# Design review of a minibinder against an SH3 domain-containing protein

The target was an SH3 domain-containing protein from Pseudomonadota.

Target sequence: MSLGEYLVTEPHVSEFPNPMQLEIGDRVRVVEKSQGPDWPNWYLCSVEGQASGYVPGQILDHGADGLATIRERYTNRELTVDAGEILNGIRKLNGWLWARRVSDGLTGWVPLSVVKESAGG

Starting binder sequence: MRPVAEMSKEEIREEFERFRARLDGLPDDVAEQIRDALRYERFWPRLAYRRIRKILEEYEAAQ

Structure prediction before any mutation:
């Protein structure tokens, strides 16, 4: 179910022009776990044929030798958004919102720090 | 604070070098917070910059 409406309060610029795309069952190498309070429970993963990127720990099945298997289809694509835009929240993970932008229907991650809930409004 | 969205990646990298140069002159706890944010320069330069500016502004306001 939807998490409701969010208002963008600060601009955010996507940092990933070629985002990673992972499918269920893909194998990745876990390079490191995120540190510090601003990026909790993200794992930097390297994937053959794609740029490395952070993956939420919730979708990793850790195996042996620094390898993990992907449990859910995932992209690290972000939305570039301006203050005042409206997003429909789909999922919160680890300080980020996976959301659909109302103006064009595109989905992607934005930091929770740049949005606020519209309080059922 | 100048909107980071208006800064080029080169401008942001120059600011990160200035932040690194300041670390030895800051209290250990403030410097540690800045180092934590600098870990993400490669993947989230604009968010890291915004975080570091906030850390420094709060430190300077408390002086």
């Amino acid at each position: 179910m939807s998490l409701g409406e969010y208002l963008v309060t600060e601009p955010h610029v996507s940092e990933f022009p070629n985002p990673m795309q992972l499918e269920i069952g893909d194998r990745v190498r876990v390079v490191e776990k995120s540190q510090g309070p601003d990026w909790p429970n993200w794992y930097l993963c390297s994937v053959e044929g794609q740029a490395s990127g952070y993956v939420p720990g919730q979708i990793l099945d850790h195996g042996a030798d620094g390898l993990a298997t992907i449990r859910e289809r995932y992209t690290n694509r972000e939305l570039t958004v301006d203050a005042g835009e409206i997003l429909n929240g789909i999922r919160k993970l680890n300080g980020w919102l996976w959301a659909r932008r109302v103006s064009d229907g595109l989905t992607g991650w934005v930091p929770l720090s740049v949005v606020k809930e519209s309080a059922g409004g | 604070m100048r909107p980071v969205a208006e800064m080029s990646k080169e401008e942001i990298r120059e600011e990160f070098e200035r932040f690194r140069a300041r670390l030895d002159g800051l209290p250990d706890d403030v410097a540690e917070q800045i180092r934590d944010a600098l870990r993400y320069e490669r993947f989230w330069p604009r968010l890291a910059y915004r975080r570091i500016r906030k850390i420094l502004e709060e430190y300077e306001a408390a002086q």

None of these binders was made or assayed, and all structures and effects on binding are computed predictions.

## The aromatic face around target W39 and Y54

Round 1 made three edits to the starting binder: Y40W, L47M and R50Y. In helix 2, binder Y40 had rested against target S34, W39 and Y54 and hydrogen-bonded to the backbone of target Q35. In helix 3, binder L47 had sat among target H12, W39, W96 and P111, while binder R50 formed a salt bridge with target E10 and a hydrogen bond to the backbone of target P11.

The modelled interaction became much weaker, leaving the starting design as the current lead. The variant could not be placed reliably on the target. A larger ring and a more flexible methionine may have fitted poorly around target W39, but no single edit could be blamed.

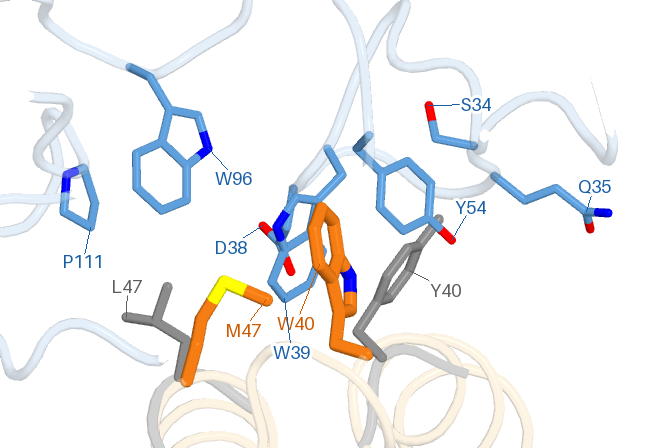
Y40W and L47M laid onto the earlier pose near target Q35, W39, Y54 and W96, with old side chains in gray, new ones in orange and target residues in blue. Throughout, dashed lines are the polar contacts of just the one model drawn; the text follows the consensus of the predictions, so the two can differ.

Round 2 combined A5V, F43R and L47R. Binder A5, in a loop near the N terminus, had touched target P11. Binder F43, in helix 2, had lain against target F16, L44, S52 and Y54, and binder L47 beside target W39 and W96. The predicted effect was strongly negative, and the edits were dropped. No dependable bound arrangement emerged, plausibly because charged arginines are costly to bury against largely nonpolar surfaces.

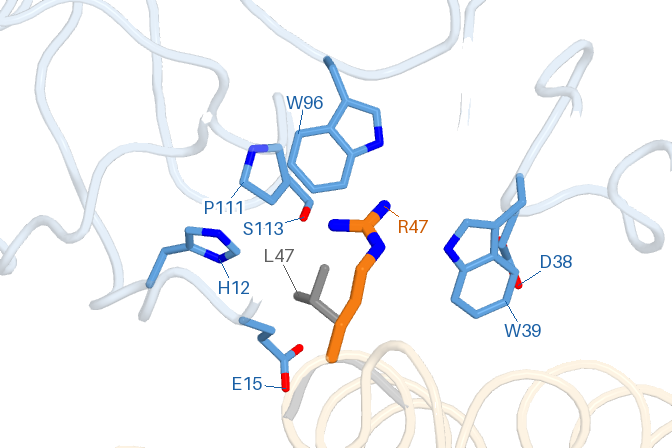
L47R with target H12, W39, W96 and P111.

Round 3 tested W44H alone. From the loop between helices 2 and 3, binder W44 had contacted target F16, W39, Y54 and W96 and hydrogen-bonded to target E78. The modelled interaction got weaker, so the current lead stood. Histidine kept the hydrogen bond and touched target E15, F16 and W96, but no longer reached target W39 or Y54. In this background, the smaller ring probably gave up useful aromatic contact.

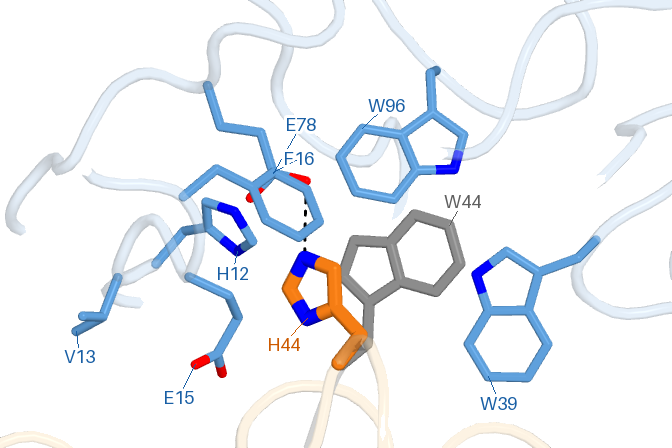
W44H among target E15, F16, W39, E78 and W96.

## The target loops around Q35 and E15

Round 4 introduced D36F in helix 2, where binder D36 had made no consistent contact with the target. The predicted effect was positive, and this variant became the current lead. The new ring lay against target Q35 and G36. Glycine leaves its backbone exposed, and a flat ring could probably cover that surface better than a short, charged aspartate.

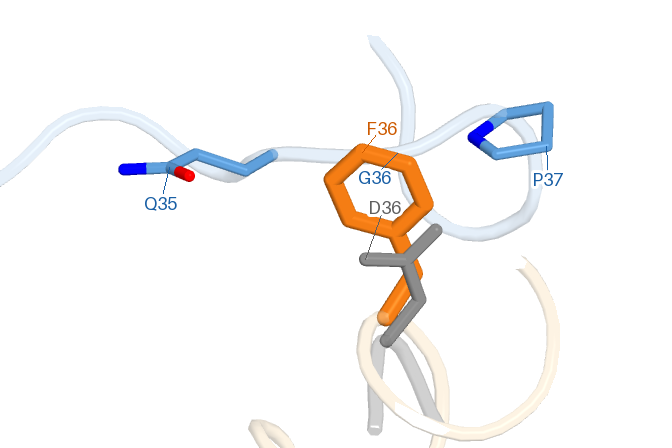
D36F beside target Q35, G36 and P37.

Round 5 brought together A5M, R46H and A48G. Binder A5 had grazed target V13, and binder A48, in helix 3, had only brushed target W39. Binder R46, in the same helix, had touched target V13 and held target E15 through a salt bridge and a backbone hydrogen bond. The modelled interaction weakened sharply, and none of the edits was kept. The variant's position on the target was uncertain. Histidine is shorter than arginine and mostly neutral, so loss of the salt bridge was one possible cause, as was loosening of the helix by glycine.

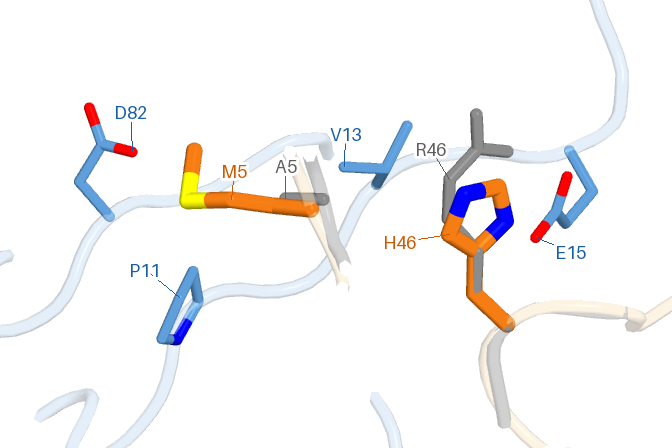
R46H and A5M laid onto the earlier pose near target P11, V13 and E15.

## The patch around target F16 and Y54, and its borders

Round 6 changed only binder F43, the neighbour of target F16, L44, S52 and Y54, through the edit F43L. A large negative effect was predicted, and phenylalanine stayed. With no trustworthy complex, the leucine's contacts could not be read. The result suggested that hydrophobicity alone was insufficient here, and that the reach or flat shape of a ring mattered.

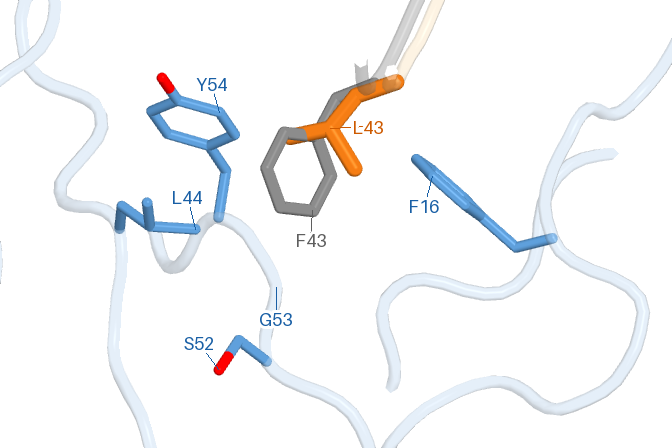
F43L with target F16, L44, S52 and Y54.

Round 7 applied R39I, W44H and R50V. Binder R39, in helix 2, had leaned on target Q35. Binder W44 had spanned target F16, W39, Y54 and W96 while bonding to target E78, and binder R50 had engaged target E10 and the backbone of target P11. The modelled interaction got stronger, and all three edits entered the current lead.

Binder I39 still touched target Q35, and binder H44 kept target F16, W96 and the E78 hydrogen bond. Binder V50 hardly reached target E10, which now formed a salt bridge with binder K54. Binder R51 gained contact with target W39, while binder Y40, F43 and L47 lost target S34, S52 and H12, respectively. Since W44H alone had been unfavourable in round 3, its value apparently depended on its surroundings, or the other edits outweighed its cost.

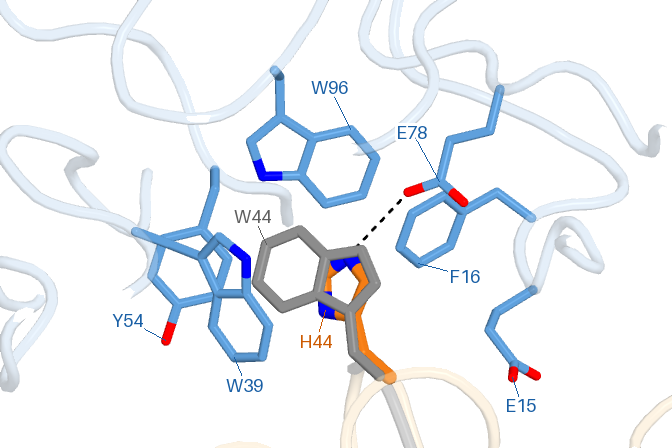
W44H with target F16, W39, Y54, E78 and W96.

In round 8, F43Y added a hydroxyl to the binder ring that now rested on target L44 and Y54. The predicted effect was strongly negative, and the current lead was unchanged. No reliable placement was found. A hydroxyl entering an interface generally needs a partner to replace the water it loses, and in this sequence it may have found none.

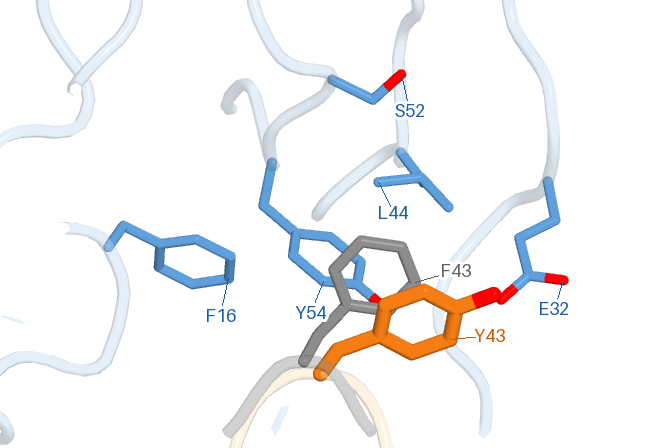
F43Y near target F16, E32, L44, S52 and Y54.

Round 9 consisted of Y40L, F43V and V50S. Binder Y40 had touched target W39 and Y54 and bonded to the target Q35 backbone. Binder F43 had met target L44 and Y54, and binder V50 had skimmed target E10. This set made the modelled interaction much weaker and was discarded.

Binder L40 retained the aromatic neighbours but lost the hydrogen bond. Binder V43 touched target F16, L44 and Y54, and binder S50 had no lasting contact. The missing bond and the removal of both rings were likely contributors, although their effects were not separated.

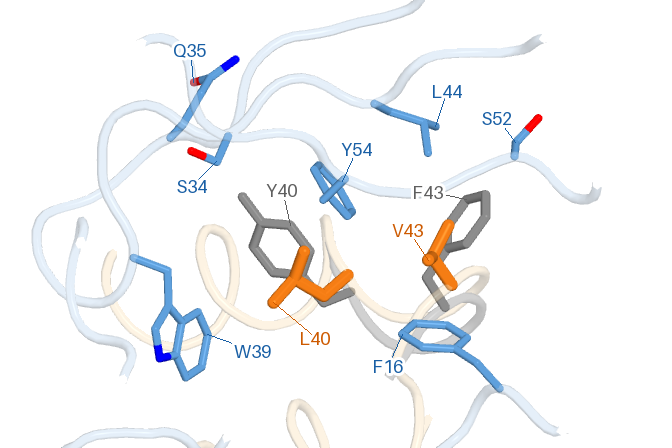
F43V and Y40L with target F16, Q35, W39, L44 and Y54.

Round 10 tried M1R, K9A and F43Y. Neither binder M1, at the N terminus, nor binder K9, in helix 1, had made regular contact with the target, whereas binder F43 had lain on target L44 and Y54. The predicted effect was negative, and the variant was set aside. Binder R1 and A9 stayed out of the interface, and binder Y40 regained target S34. Binder Y43 touched only target L44 and made no hydrogen bond to the target, so it seemed to have given up target Y54 with no polar gain.

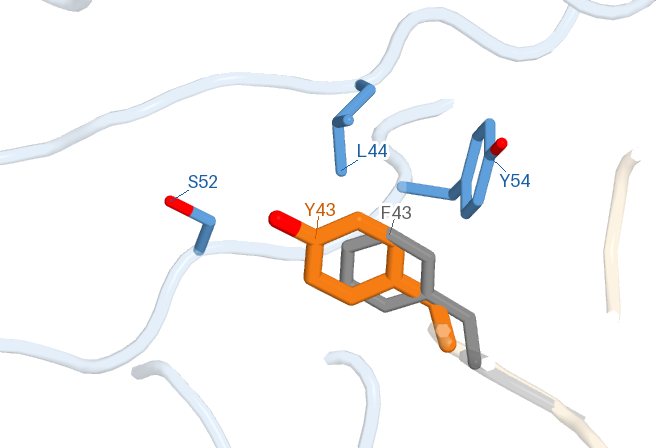
F43Y beside target L44, S52 and Y54.

Round 11 tried M1R, R42H and F43Y. Binder M1 and binder R42, in helix 2, had lacked persistent target contacts, and binder F43 again started against target L44 and Y54. The modelled interaction grew stronger, making this variant the current lead.

Binder Y43 now lay against target F16, G53 and Y54 and hydrogen-bonded to target N76 and the target Y54 backbone. Binder H44 added a hydrogen bond to target E15. Finding polar partners probably distinguished this tyrosine from those of rounds 8 and 10. The comparison pointed to help from the adjacent R42H, though round 10 had also carried K9A. Neither binder R1 nor H42 steadily touched the target, so the contacts did not explain why the ring settled differently.

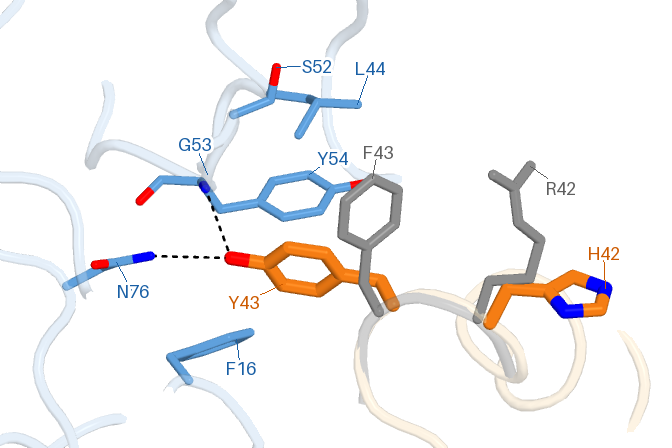
F43Y and R42H with target F16, G53, Y54 and N76.

Round 12 made the edits Y40A, Y43Q and H44K. Binder Y40 had engaged target Q35, W39 and Y54, and binder Y43 had engaged target F16, G53, Y54 and N76. Binder H44 had touched target F16 while bonding to target E15 and E78. The predicted effect was heavily negative, and the current lead was retained. The binder had no well-defined position on the target. Removing three rings together probably cost more in fit than flexible polar side chains could repay, even with lysine near acidic residues.

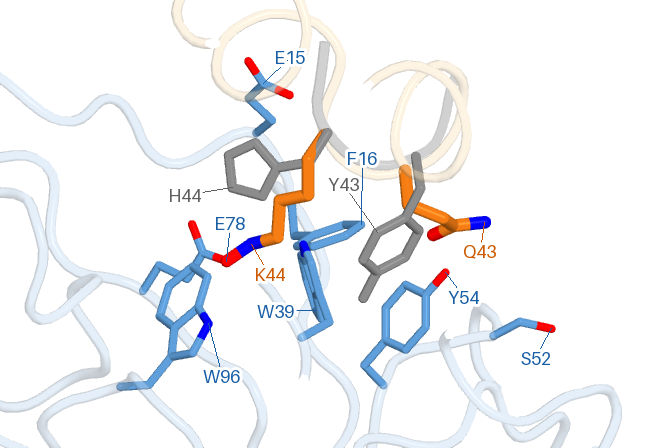
H44K and Y43Q with target E15, F16, Y54 and E78.

Round 13 used I39V to shorten the binder side chain that rested on target Q35. The modelled interaction was essentially unchanged, and the current lead kept isoleucine. Valine made the same contact, suggesting that the extra carbon contributed little.

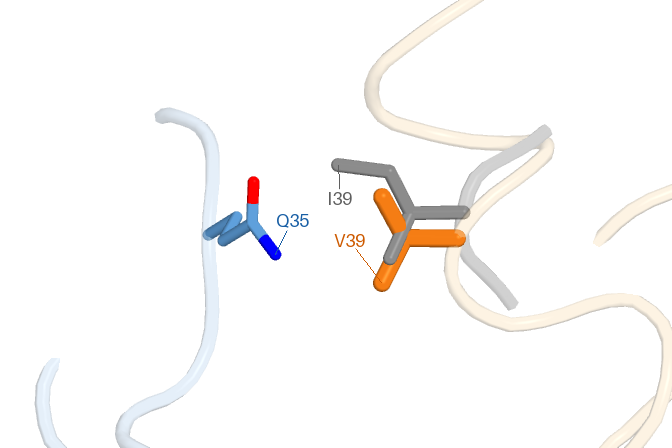
I39V next to target Q35.

Round 14 grouped Y43M, H44Y and L47A. Binder Y43 had hydrogen-bonded to target Y54 and N76, and binder H44 to target E15 and E78, while binder L47 had nestled against target W39, W96 and P111. A much weaker modelled interaction followed, and the edits were not carried forward.

Binder M43 touched only target Y54. Binder Y44 contacted target E15, F16 and Y54, but neither position kept its hydrogen bonds. Binder A47 made a backbone hydrogen bond to target E15 while losing the leucine's nonpolar contacts, and binder Y40 picked up target S34. Those gains were apparently too small to offset the combined losses.

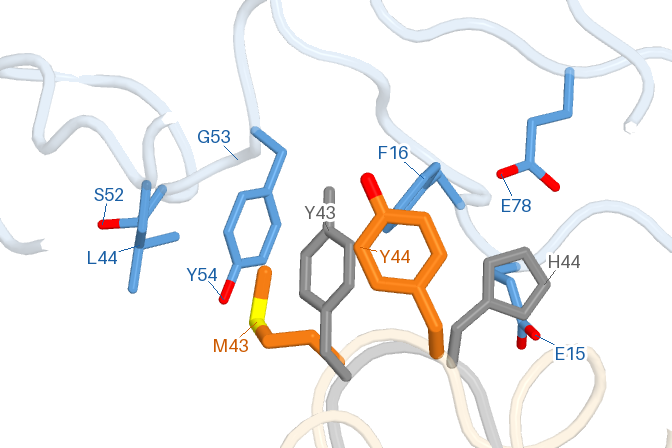
Y43M and H44Y among target E15, F16, Y54 and E78.

## The rim around target V13, G36 and E10

Round 15 tested A5I, enlarging a binder loop residue that had only grazed target V13. The predicted effect was strongly negative, so alanine remained. Isoleucine made fuller contact with target V13, but the binder shifted. Binder H44 lost its hydrogen bond to target E15, and binder R51 lost contact with target W39. Added bulk at the edge seemed to have displaced more valuable interactions elsewhere.

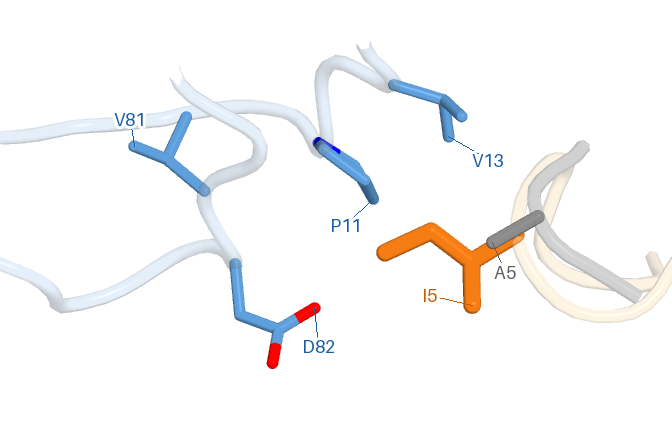
A5I with target P11, V13, V81 and D82.

Round 16 combined F36M, Y43W and R51F. Binder F36 had covered target Q35, G36 and P37, and binder Y43 had occupied its site by target F16, Y54 and N76. Binder R51, in helix 3, had touched target W39 and formed a salt bridge with target D38. The modelled interaction became far weaker, and the current lead held. No credible complex was available to inspect. Phenylalanine could not supply the salt bridge, and tryptophan may have been too large for the tyrosine's site, but the cause remained unresolved.

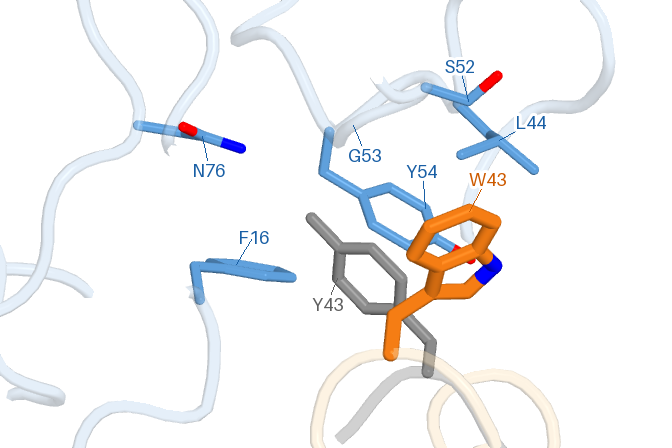
Y43W with target F16, G53, Y54 and N76.

Round 17 made the single edit F36Q, replacing the binder ring that lay along target Q35, G36 and P37. Its predicted effect was negative, and phenylalanine was kept. Glutamine touched target G36 and hydrogen-bonded to its backbone, but lost target Q35 and P37. In keeping with round 4, broad coverage of this loop appeared to be worth more than a polar side chain.

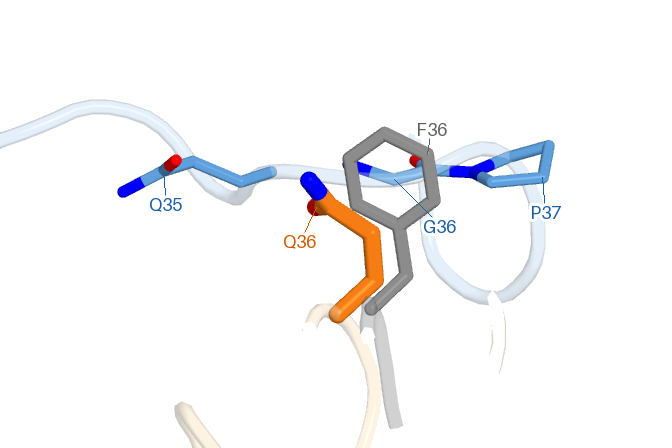
F36Q alongside target Q35, G36 and P37.

Round 18 introduced K54Q in helix 3, where binder K54 had formed a salt bridge with target E10. The modelled interaction got much weaker, and lysine stayed. The variant could not be positioned with confidence. With binder R50 already replaced, the edit probably left target E10 without a positively charged partner.

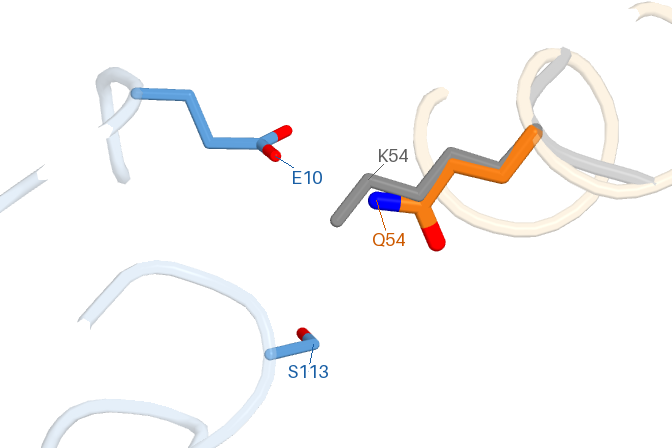
K54Q laid onto the earlier pose near target E10 and S113.

## The whole interface

The best design overall came from round 11 and carried M1R, D36F, R39I, R42H, F43Y, W44H and R50V. Its modelled interaction was much stronger than that of the starting binder, and its interface was predicted with confidence.

Final binder sequence: RRPVAEMSKEEIREEFERFRARLDGLPDDVAEQIRFALIYEHYHPRLAYVRIRKILEEYEAAQ

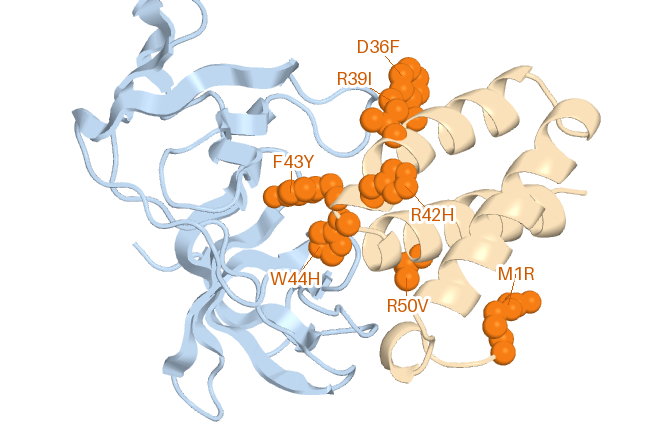
The final complex, with the target in pale blue, the binder in pale orange and side chains that differ from the start as orange spheres.

The predictions favoured aromatic side chains along binder helix 2: F36 over target Q35 to P37, Y40 against target W39 and Y54 with a bond to the target Q35 backbone, and a ring at position 43. Tyrosine was favoured there only in the background where it bonded to target N76 and the target Y54 backbone; otherwise phenylalanine fared better. Binder position 44 suited a ring able to hydrogen-bond to target E78, either tryptophan or histidine depending on the other edits. Binder L47 supplied nonpolar contact with target W39, W96 and P111, though it was never edited alone, and binder position 39 accepted isoleucine or valine.

Around this core, the predictions favoured positive charges facing the target's acidic loops: binder R46 with target E15, binder R51 with target D38, and binder K54 with target E10, of which only the last was tested in isolation. They argued against extra bulk at binder position 5, aspartate or glutamine at 36, non-aromatic side chains at 43, and leaving target E10 without a charged partner.